Side-chain swaps in an antibody Fv modelled against an HD domain-containing protein

The target was an HD domain-containing protein from Dielma fastidiosa.

Target sequence: MNRYEEIKKIADRYYNGIENDENRALCFEHSQAVADCAKEIAEKENYNPELVQIAGYLHDCAQYLEHGHHHAFRSSVMARDMLVSSALFSTEEIHRIMNSIARHSDKDRVDGICDEILKNADLLAKKRCGDELSDAAMERIKNYL

Starting Fv, numbered sequentially along each chain: VH: EVQLQQSGPVLVKPGASVKISCKASGYTFTDGPMHWVRQSNGKSLEWIGRIRARDGVTSYKHNFKDKASLTVDKSSSTAYMELHSLTSEDSAVYYCARNLGKYWGQGTTLTVSS VL: QAVVTQESALTTSPGETVTLTCRSSTGEVTDDDDANWVQEKPDHLFTGLIAGTSSRVPGVPARFSGSLIGDKAALTITGAQTEDEAIYFCALDYIFEGVFGGGTKLTVL

Folding the sequences together gives this model.
């Protein structure tokens, strides 16, 4: 059983409910791109990609599904509910994913390796999609370009 | 040096459509989106929308979704904004911006007069 | 819908430090909100100052700095000069839309 694919099925059910066609397309595009970049970065760093790949796919879910403030924290709570409902993860694994999602917006800090992989994956995905990054963001990801 | 050169001032009648151009130079056009903004006589700035130059994906402010259409021509490094069904309330100065805090075009004055 | 709020007017003197703020109605301004600062001088001349909350545009004087202070974005002018008299707009660049504040008229006397 591929736990990433199982979580993706659950998350996709919510993402398919986004009414605005453009927002729904951006949600799928960005979620997939960050998951792919997280796997790529994790493998380059000799880190097991599974949890960061899952974190990447879920990292902005509240921003697309709810709109509003504190989206990183709300996304971590929504991700927790998805992970719990799957019954595929330990409490420690769920907390690892939640913490990375909750911190992903704070690009000015250096946290644990899982957290940093997610931050860099988010930025790398944005750059590859044609979004502009700040100079500080470009510095963070220069070695993956 | 980054430059955004906009098309010249436009005078049109109500009901017309116009197309404003923004030619970019001094950077790789596909490295970031182009924003469009207007300033009316009330001095407020209104964000109209943005377009990712790489693939043409757009986002519009809700009240401009039926008013504006954004496109790009990657071969000429030019962004376009077409404005539809113009009224006197659309009279303003329109700007393109490579980044809302970085580089702005010189502005295009649009006057809609009967 | 998000509303971005700025001081309507501020007065300072040459050599003083002044801080302009930018607040979002949706809550705390964070690094992901990409706070931007642009200066408008007479004849509709717009000059970008700060992008990505704190990144000074090349050529902008070092007295201009951007930061997050509490739950707001801030533009600080350290050692204001008479030519800094202008209108300053904050813009937050959210994932689906940009939102401008109403602008702060800075008077330097």
């Amino acid at each position: 059983m591929n736990r990433y694919e199982e979580i993706k099925k659950i998350a996709d059910r919510y993402y398919n409910g986004i009414e605005n066609d453009e927002n729904r397309a951006l949600c799928f595009e960005h979620s997939q791109a960050v998951a792919d970049c997280a796997k790529e970065i994790a493998e380059k760093e000799n880190y097991n990609p599974e949890l960061v790949q899952i974190a990447g796919y879920l990292h902005d879910c509240a921003q697309y599904l709810e709109h509003g403030h504190h989206h990183a924290f709300r996304s971590s709570v929504m991700a927790r509910d998805m992970l719990v409902s799957s019954a595929l993860f330990s409490t420690e694994e769920i907390h690892r994913i939640m913490n990375s999602i909750a911190r992903h917006s704070d690009k000015d800090r250096v946290d644990g390796i899982c957290d940093e992989i997610l931050k860099n994956a988010d930025l790398l995905a944005k750059k590859r999609c044609g979004d502009e990054l700040s100079d500080a963001a470009m510095e963070r990801i220069k070695n993956y370009l | 040096e980054v430059q955004l050169q906009q098309s010249g001032p436009v005078l049109v009648k109500p009901g017309a459509s116009v197309k404003i151009s923004c030619k970019a130079s001094g950077y790789t056009f596909t490295d970031g989106p182009m924003h469009w903004v207007r300033q009316s006589n009330g001095k407020s700035l209104e964000w109209i929308g943005r377009i990712r130059a790489r693939d043409g994906v757009t986002s519009y402010k809700h009240n401009f979704k039926d008013k504006a259409s954004l496109t790009v021509d990657k071969s000429s490094s030019t962004a376009y904004m077409e404005l539809h069904s113009l009224t006197s309330e659309d009279s303003a100065v329109y700007y393109c911006a490579r980044n809302l805090g970085k580089y702005w075009g010189q502005g295009t004055t649009l006057t809609v007069s009967s | 819908q998000a509303v971005v709020t700025q001081e309507s007017a501020l007065t300072t003197s040459p050599g003083e430090t002044v801080t302009l703020t930018c607040r979002s109605s949706t809550g705390e301004v964070t690094d992901d909100d990409d706070a931007n600062w642009v200066q408008e001088k007479p004849d509709h001349l717009f000059t970008g100052l700060i992008a990505g909350t704190s990144s000074r545009v090349p050529g902008v004087p070092a007295r201009f700095s951007g930061s997050l202070i509490g739950d707001k974005a801030a533009l600080t002018i350290t050692g204001a000069q008479t030519e800094d008299e202008a209108i300053y707009f904050c813009a937050l660049d959210y994932i689906f839309e940009g939102v401008f504040g109403g602008g702060t008229k800075l008077t330097v006397l």

All structures and outcomes were computed, so statements about binding describe a predicted interface that no experiment has tested.

1. The first mutant combined VH G32Y with VL G27A and E28D, and predicted binding was improved. In CDR-H1, glycine had only grazed target G130–E132, whereas the tyrosine ring packed against E132. In CDR-L1, A27 rested on target H69 and hydrogen-bonded to it through its own backbone, while D28 remained peripheral. Filling space beside the two glycines plausibly helped, although no swap was tested alone. This mutant became the working design.

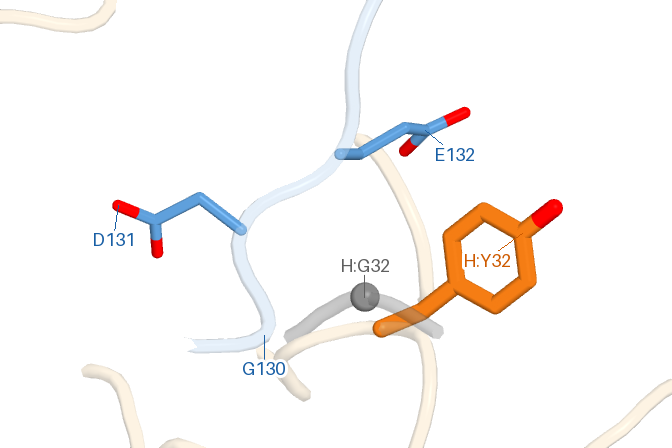
VH G32Y beside target G130, D131 and E132, with the old side chain gray, the new one orange and target residues blue. These views use one predicted model apiece and draw its polar contacts as dashes; the discussion ignores those that don't recur across predictions.

2. VH K102R, in CDR-H3, ranked lower than the working design. Arginine formed a salt bridge with target E132 just as lysine had, so the larger group added no new interaction. Elsewhere, VL D32 lost its packing on target S105, which may have contributed. Lysine was retained.

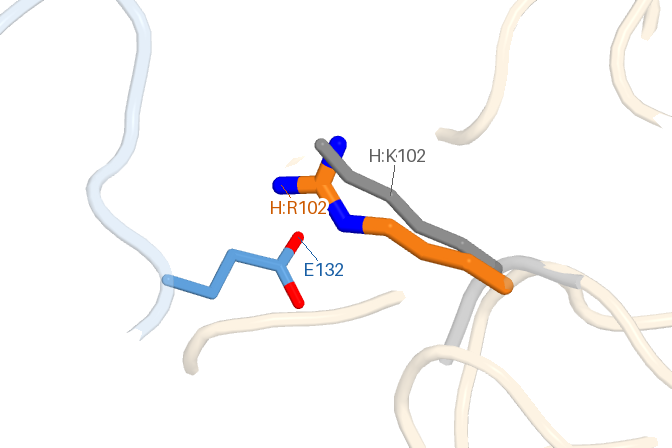
VH K102R and target E132.

3. VH R54H with VL D31I and F96H was predicted to be severely damaging. VH R54 had hydrogen-bonded to the backbone of target K127 and R128, VL D31 to that of K107, and VL F96 had lain against target N23, Y64 and H67. The swaps shortened one hydrogen-bond donor, removed a polar group and made a hydrophobic ring polar. The model could not place the mutant reliably, leaving the cause unresolved, and all were discarded.

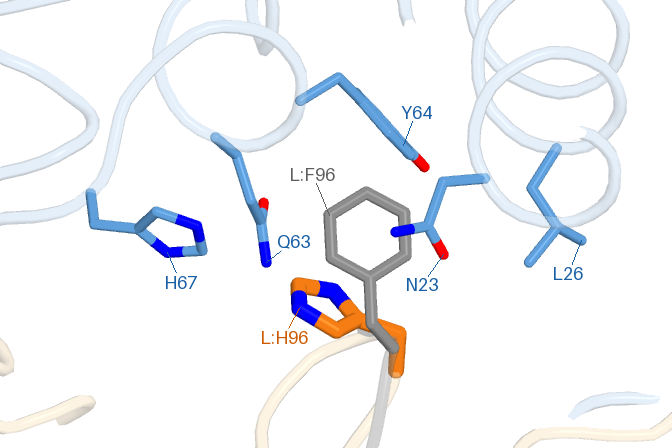
VL F96H with target N23, L26, Q63, Y64 and H67.

4. With VL D31N alone, predicted binding was essentially unchanged. The CDR-L1 aspartate had sat near the like charges of target D106 and D108, but had also packed on D106 and bonded to the K107 backbone. Asparagine removed the charge yet only brushed S105 and D108. Relief of repulsion may have been offset by lost contact, and the working design stayed as it was.

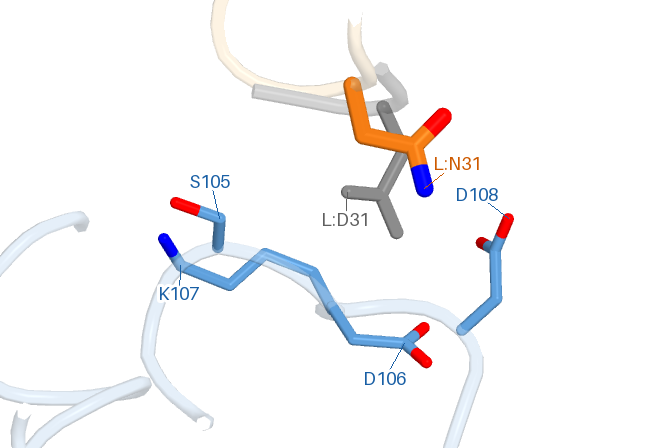
VL D31N beside target S105, D106, K107 and D108.

5. VL I95L, in CDR-L3, was predicted to be tolerated, with no clear gain. Leucine covered target Q63 and Y64 as isoleucine had, while the adjacent VL F96 lost contact with target H67. In this pose the surface seemed indifferent to where the side chain branched. The swap was not adopted.

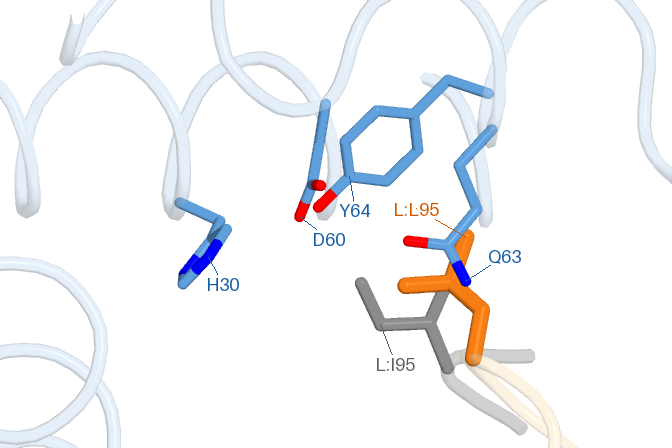
VL I95L with target H30, D60, Q63 and Y64.

6. A mutant carrying VH P33K, VH K102R and VL D32A ranked higher. Proline had merely packed on target D131, whereas lysine formed a salt bridge with it. VH R102 made little contact with target E132, and VL A32 gave up the packing on target S105. The pose also shifted. New hydrogen bonds joined VH T58 to target E22, VL T26 to G68 and VL D28 to H69, while those from VH R54 to the K127 backbone and from VH N99 to E132 disappeared. The added charge pair was a plausible contributor, but could not be separated from the other changes. All three swaps entered the working design.

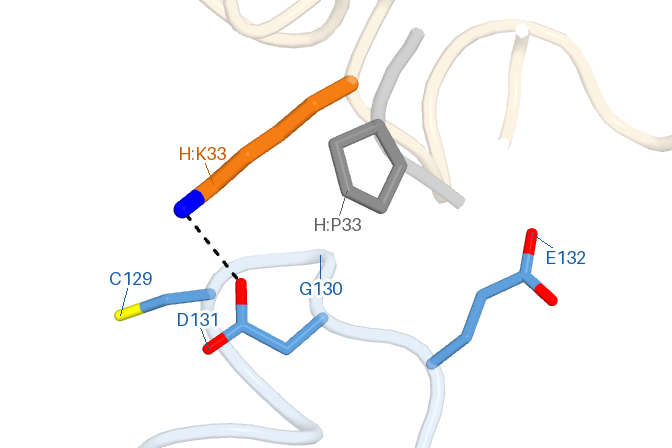
VH P33K beside target C129, G130, D131 and E132.

7. VL I95L was tried again on this background and was predicted to be advantageous. After the shift, isoleucine lay against target H30 and Y64. Leucine kept both and also reached L26, while VL F96 gained packing on target C27 and VL S55 on S134. Branching farther from the backbone apparently suited this helical surface, an advantage that the earlier pose had not offered. Leucine was carried forward.

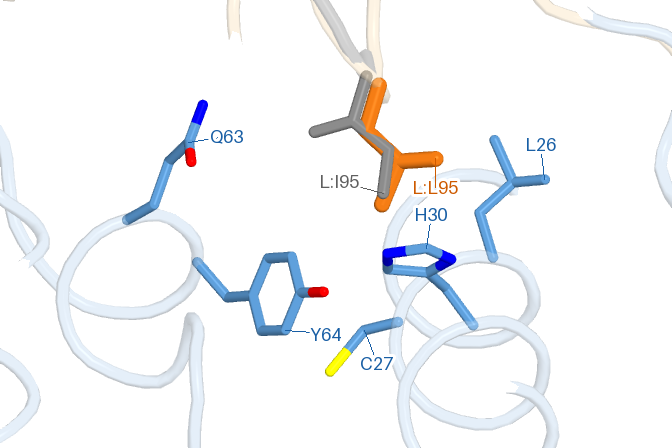
VL I95L with target L26, C27, H30, Q63 and Y64.

8. Repeating VL D31N gave a mutant that was more likely to bind, by the model. The aspartate had by then been engaging target H71. Asparagine instead hydrogen-bonded to target D106, D108 and the K107 backbone, and packed on D108. VL D28 moved its hydrogen bonding from target H69 to H71, and VL S24 replaced S25 as a backbone partner of H69. An amide can donate hydrogen bonds to carboxylates that would repel aspartate, which probably explained the gain once the pose allowed those bonds. The swap was kept.

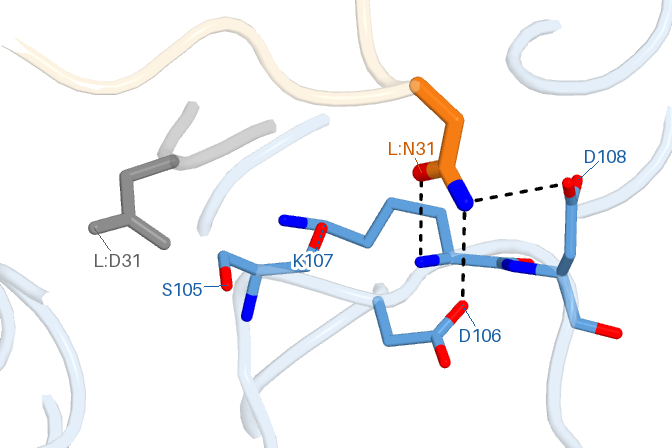
VL D31N beside target S105, D106, K107 and D108, with the old binder laid onto the new pose.

9. VL A27G, D28T and F96L together were expected to hurt binding greatly. A27 had been marginal, but D28 had packed along target H69–H71 and bonded to both backbone and side chain there. F96 had spanned target N23, L26, C27 and Y64. Losing the carboxylate or the broad aromatic ring could have been costly, but no dependable complex emerged to distinguish them. The working design was left alone.

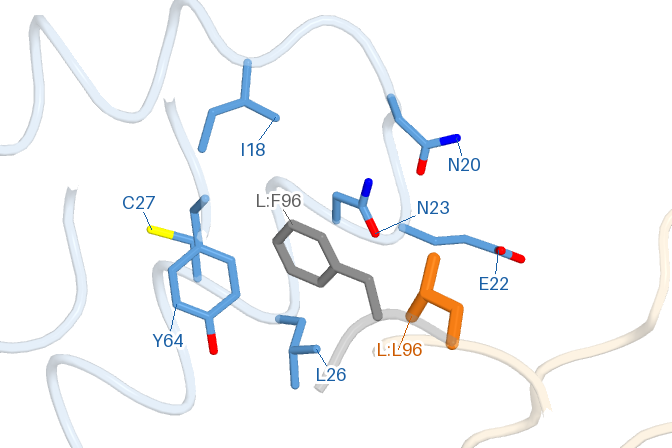
VL F96L with target I18, N20, E22, N23, L26, C27 and Y64.

10. Predicted binding was reduced by VL D28E, S55T and L95I. Glutamate preserved the hydrogen bonds to target H70 and H71 but no longer packed on H69. In CDR-L2, threonine kept the bond to the target D135 backbone and packed on D135 rather than S134. Isoleucine touched the same residues as leucine. Further away, VH Y32 left target E132, VL N31 lost its bond to D106, and VL D33 lost a salt bridge with K126. Even conservative swaps thus seemed able to disturb distant contacts, and none was kept.

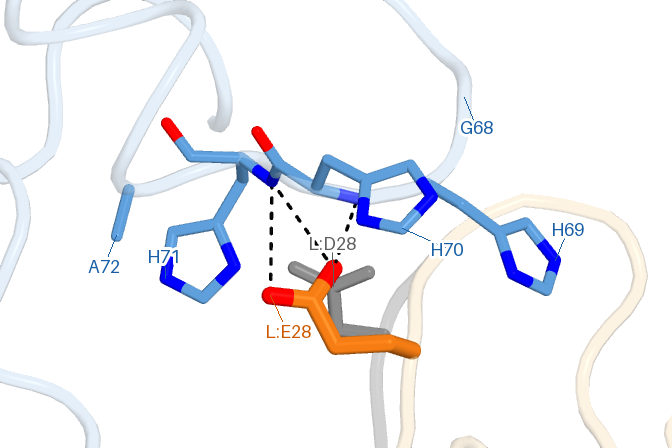
VL D28E along target G68, H69, H70, H71 and A72.

11. VL T30N with VL V57T was expected to help binding. Position 30 stayed at the fringe, lightly touching target S105 and K126 rather than H71 and S105, and position 57 had no stable contact before or after. Elsewhere, the framework residue VH Y60 settled on target E22, VL D33 packed on L133, and VL S55 bonded to the D135 side chain instead of its backbone. VH K33 lost contact with target G130. The swapped residues' own contacts did not explain the gain, which may have been indirect. Both swaps joined the working design.

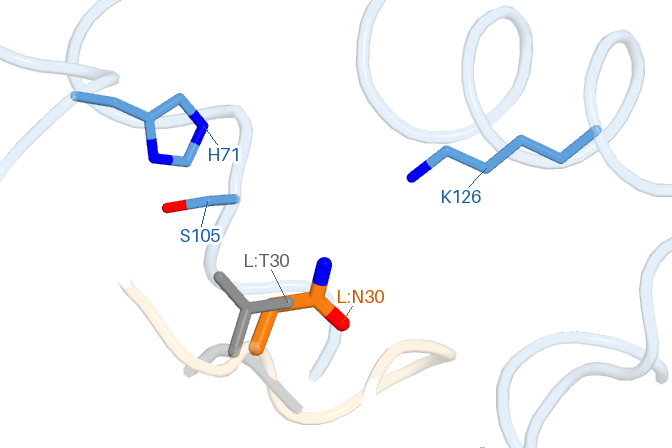
VL T30N near target H71, S105 and K126.

12. The combination of VH R52Y, VH R102N and VL S55H ranked lower. In CDR-H2, tyrosine packed on target L26 and C129 but could not replace the salt bridge to E29. VH N102 offered target E132 a hydrogen bond in place of a salt bridge, and VH Y32 lost its packing there. VL H55 bonded to both target E132 and D135, while VL D93 came near the like charge of D131. The new contacts apparently did not make up for the lost charge pairs, and the mutant was set aside.

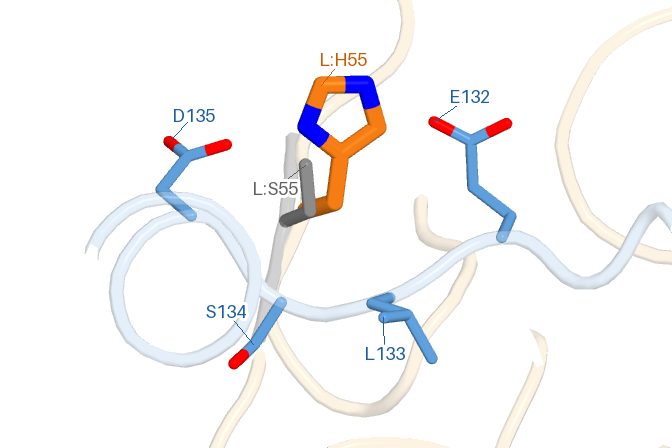
VL S55H beside target E132, L133, S134 and D135.

13. VL T26S, A27V and S55R left the Fv far less likely to bind, by the model. T26 and A27 had held target G68 and H69 through their backbones, and S55 had fitted against target S134 and D135. Arginine might have complemented D135 in charge, but it and valine both added bulk where small residues had sat. Crowding remained a conjecture, because the predicted placement was too uncertain to interpret. These swaps were dropped.

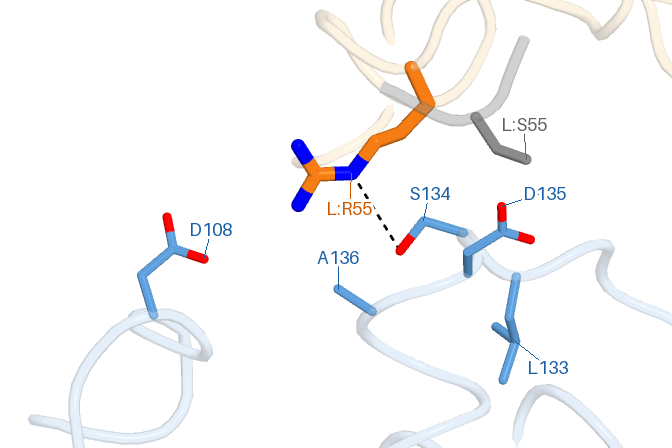
VL S55R with target D108, L133, S134, D135 and A136.

14. VH N99L with VL Y94T and L95I ranked much lower. VH L99 still packed on target E132, although it set a nonpolar group against a charged residue. VL T94 lost the tyrosine's faint contact with target Q63, and VL I95 again lay on L26, H30 and Y64. The clearer losses were remote: VH T58 and Y60 both released target E22, and VL N31 no longer bonded to D106. Local contacts poorly explained so large a drop. The working design was retained.

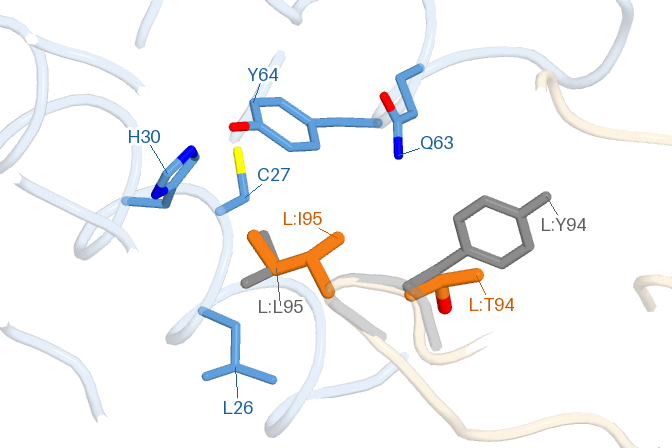
VL L95I and Y94T with target L26, C27, H30, Q63 and Y64.

15. Predicted binding was sharply reduced by VL T26Y and N30T. Tyrosine kept the backbone bond to target G68 and added packing on H67, while the restored threonine packed on S105. However, VL D28 lost its packing on target H70, VL N31 lost its bonds to D106 and the K107 backbone, and VL D93 approached the negative charge of D131. The swaps may have gained local contact at the expense of the rest of CDR-L1. Neither was adopted.

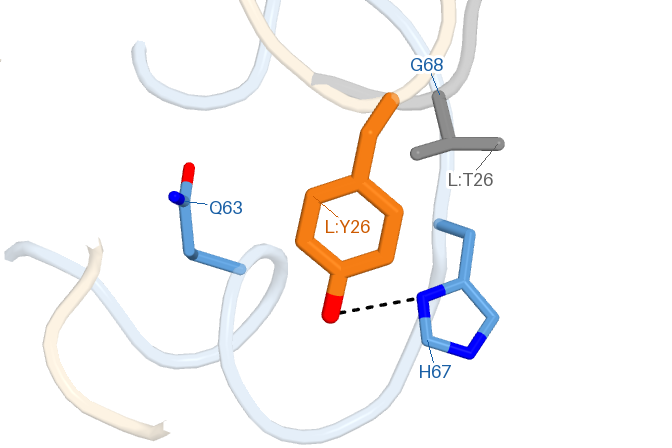
VL T26Y beside target Q63, H67 and G68.

16. VH Y32A, K33R and R52N were predicted to be highly damaging in combination. Arginine preserved the salt bridge to target D131, but alanine gave up the packing on E132. Asparagine lost the salt bridge to target E29 and scarcely reached C129. VL N31 also lost its hold on target D106–D108. The two shortened side chains were the likeliest causes, although neither was isolated, and the mutant was discarded.

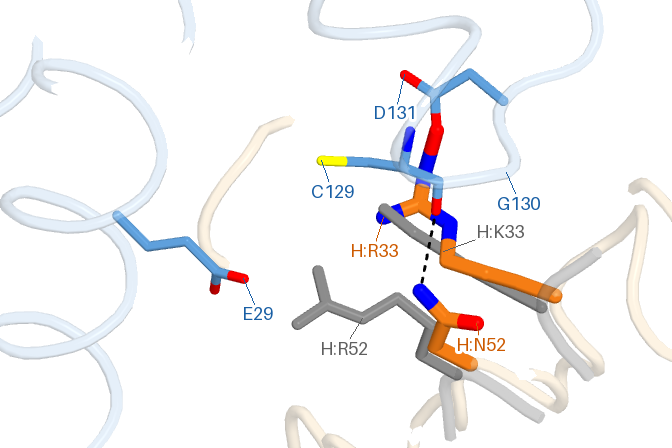
VH K33R and R52N with target E29, C129, G130 and D131.

The best design overall was mutant 11, which ranked far above the starting Fv and had a confidently predicted interface. It carried VH G32Y, P33K and K102R, together with VL G27A, E28D, T30N, D31N, D32A, V57T and I95L.

Final sequence: VH: EVQLQQSGPVLVKPGASVKISCKASGYTFTDYKMHWVRQSNGKSLEWIGRIRARDGVTSYKHNFKDKASLTVDKSSSTAYMELHSLTSEDSAVYYCARNLGRYWGQGTTLTVSS VL: QAVVTQESALTTSPGETVTLTCRSSTADVNNADDANWVQEKPDHLFTGLIAGTSSRTPGVPARFSGSLIGDKAALTITGAQTEDEAIYFCALDYLFEGVFGGGTKLTVL

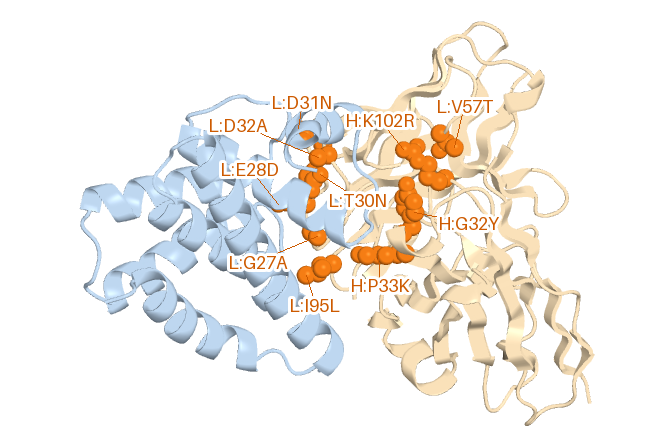
The whole final complex, with the target pale blue, the binder pale orange and side chains that differ from the start shown as orange spheres.

For this target, the predictions favored positively charged VH side chains opposite its acidic residues: K33 against target D131, R52 against E29, and R98 and R102 against E132, with Y32 packed alongside. Arginine at VH 102 was not an improvement on its own. The target's helical surface around L26, C27, H30 and Y64 was best served by hydrophobic residues, with leucine at VL 95 and phenylalanine at VL 96.

In CDR-L1, the predictions favored compact residues at VL 26 and 27 for backbone bonding to target G68 and H69, aspartate at VL 28 against H69–H71, and a neutral amide at VL 31 facing D106 and D108. VL D33 paired with target K126, and the small, polar VL S55 fitted beside S134 and D135. The benefits of VL L95 and N31, the only gains traced to single swaps, appeared only after the pose had shifted.

The predictions argued against neutralizing VH 52, replacing VL F96, enlarging VL 26, 27 or 55, and making any swap that pulled VL N31 away from the target's acidic loop. These cautions rested on combined swaps, so they applied less certainly to any one position.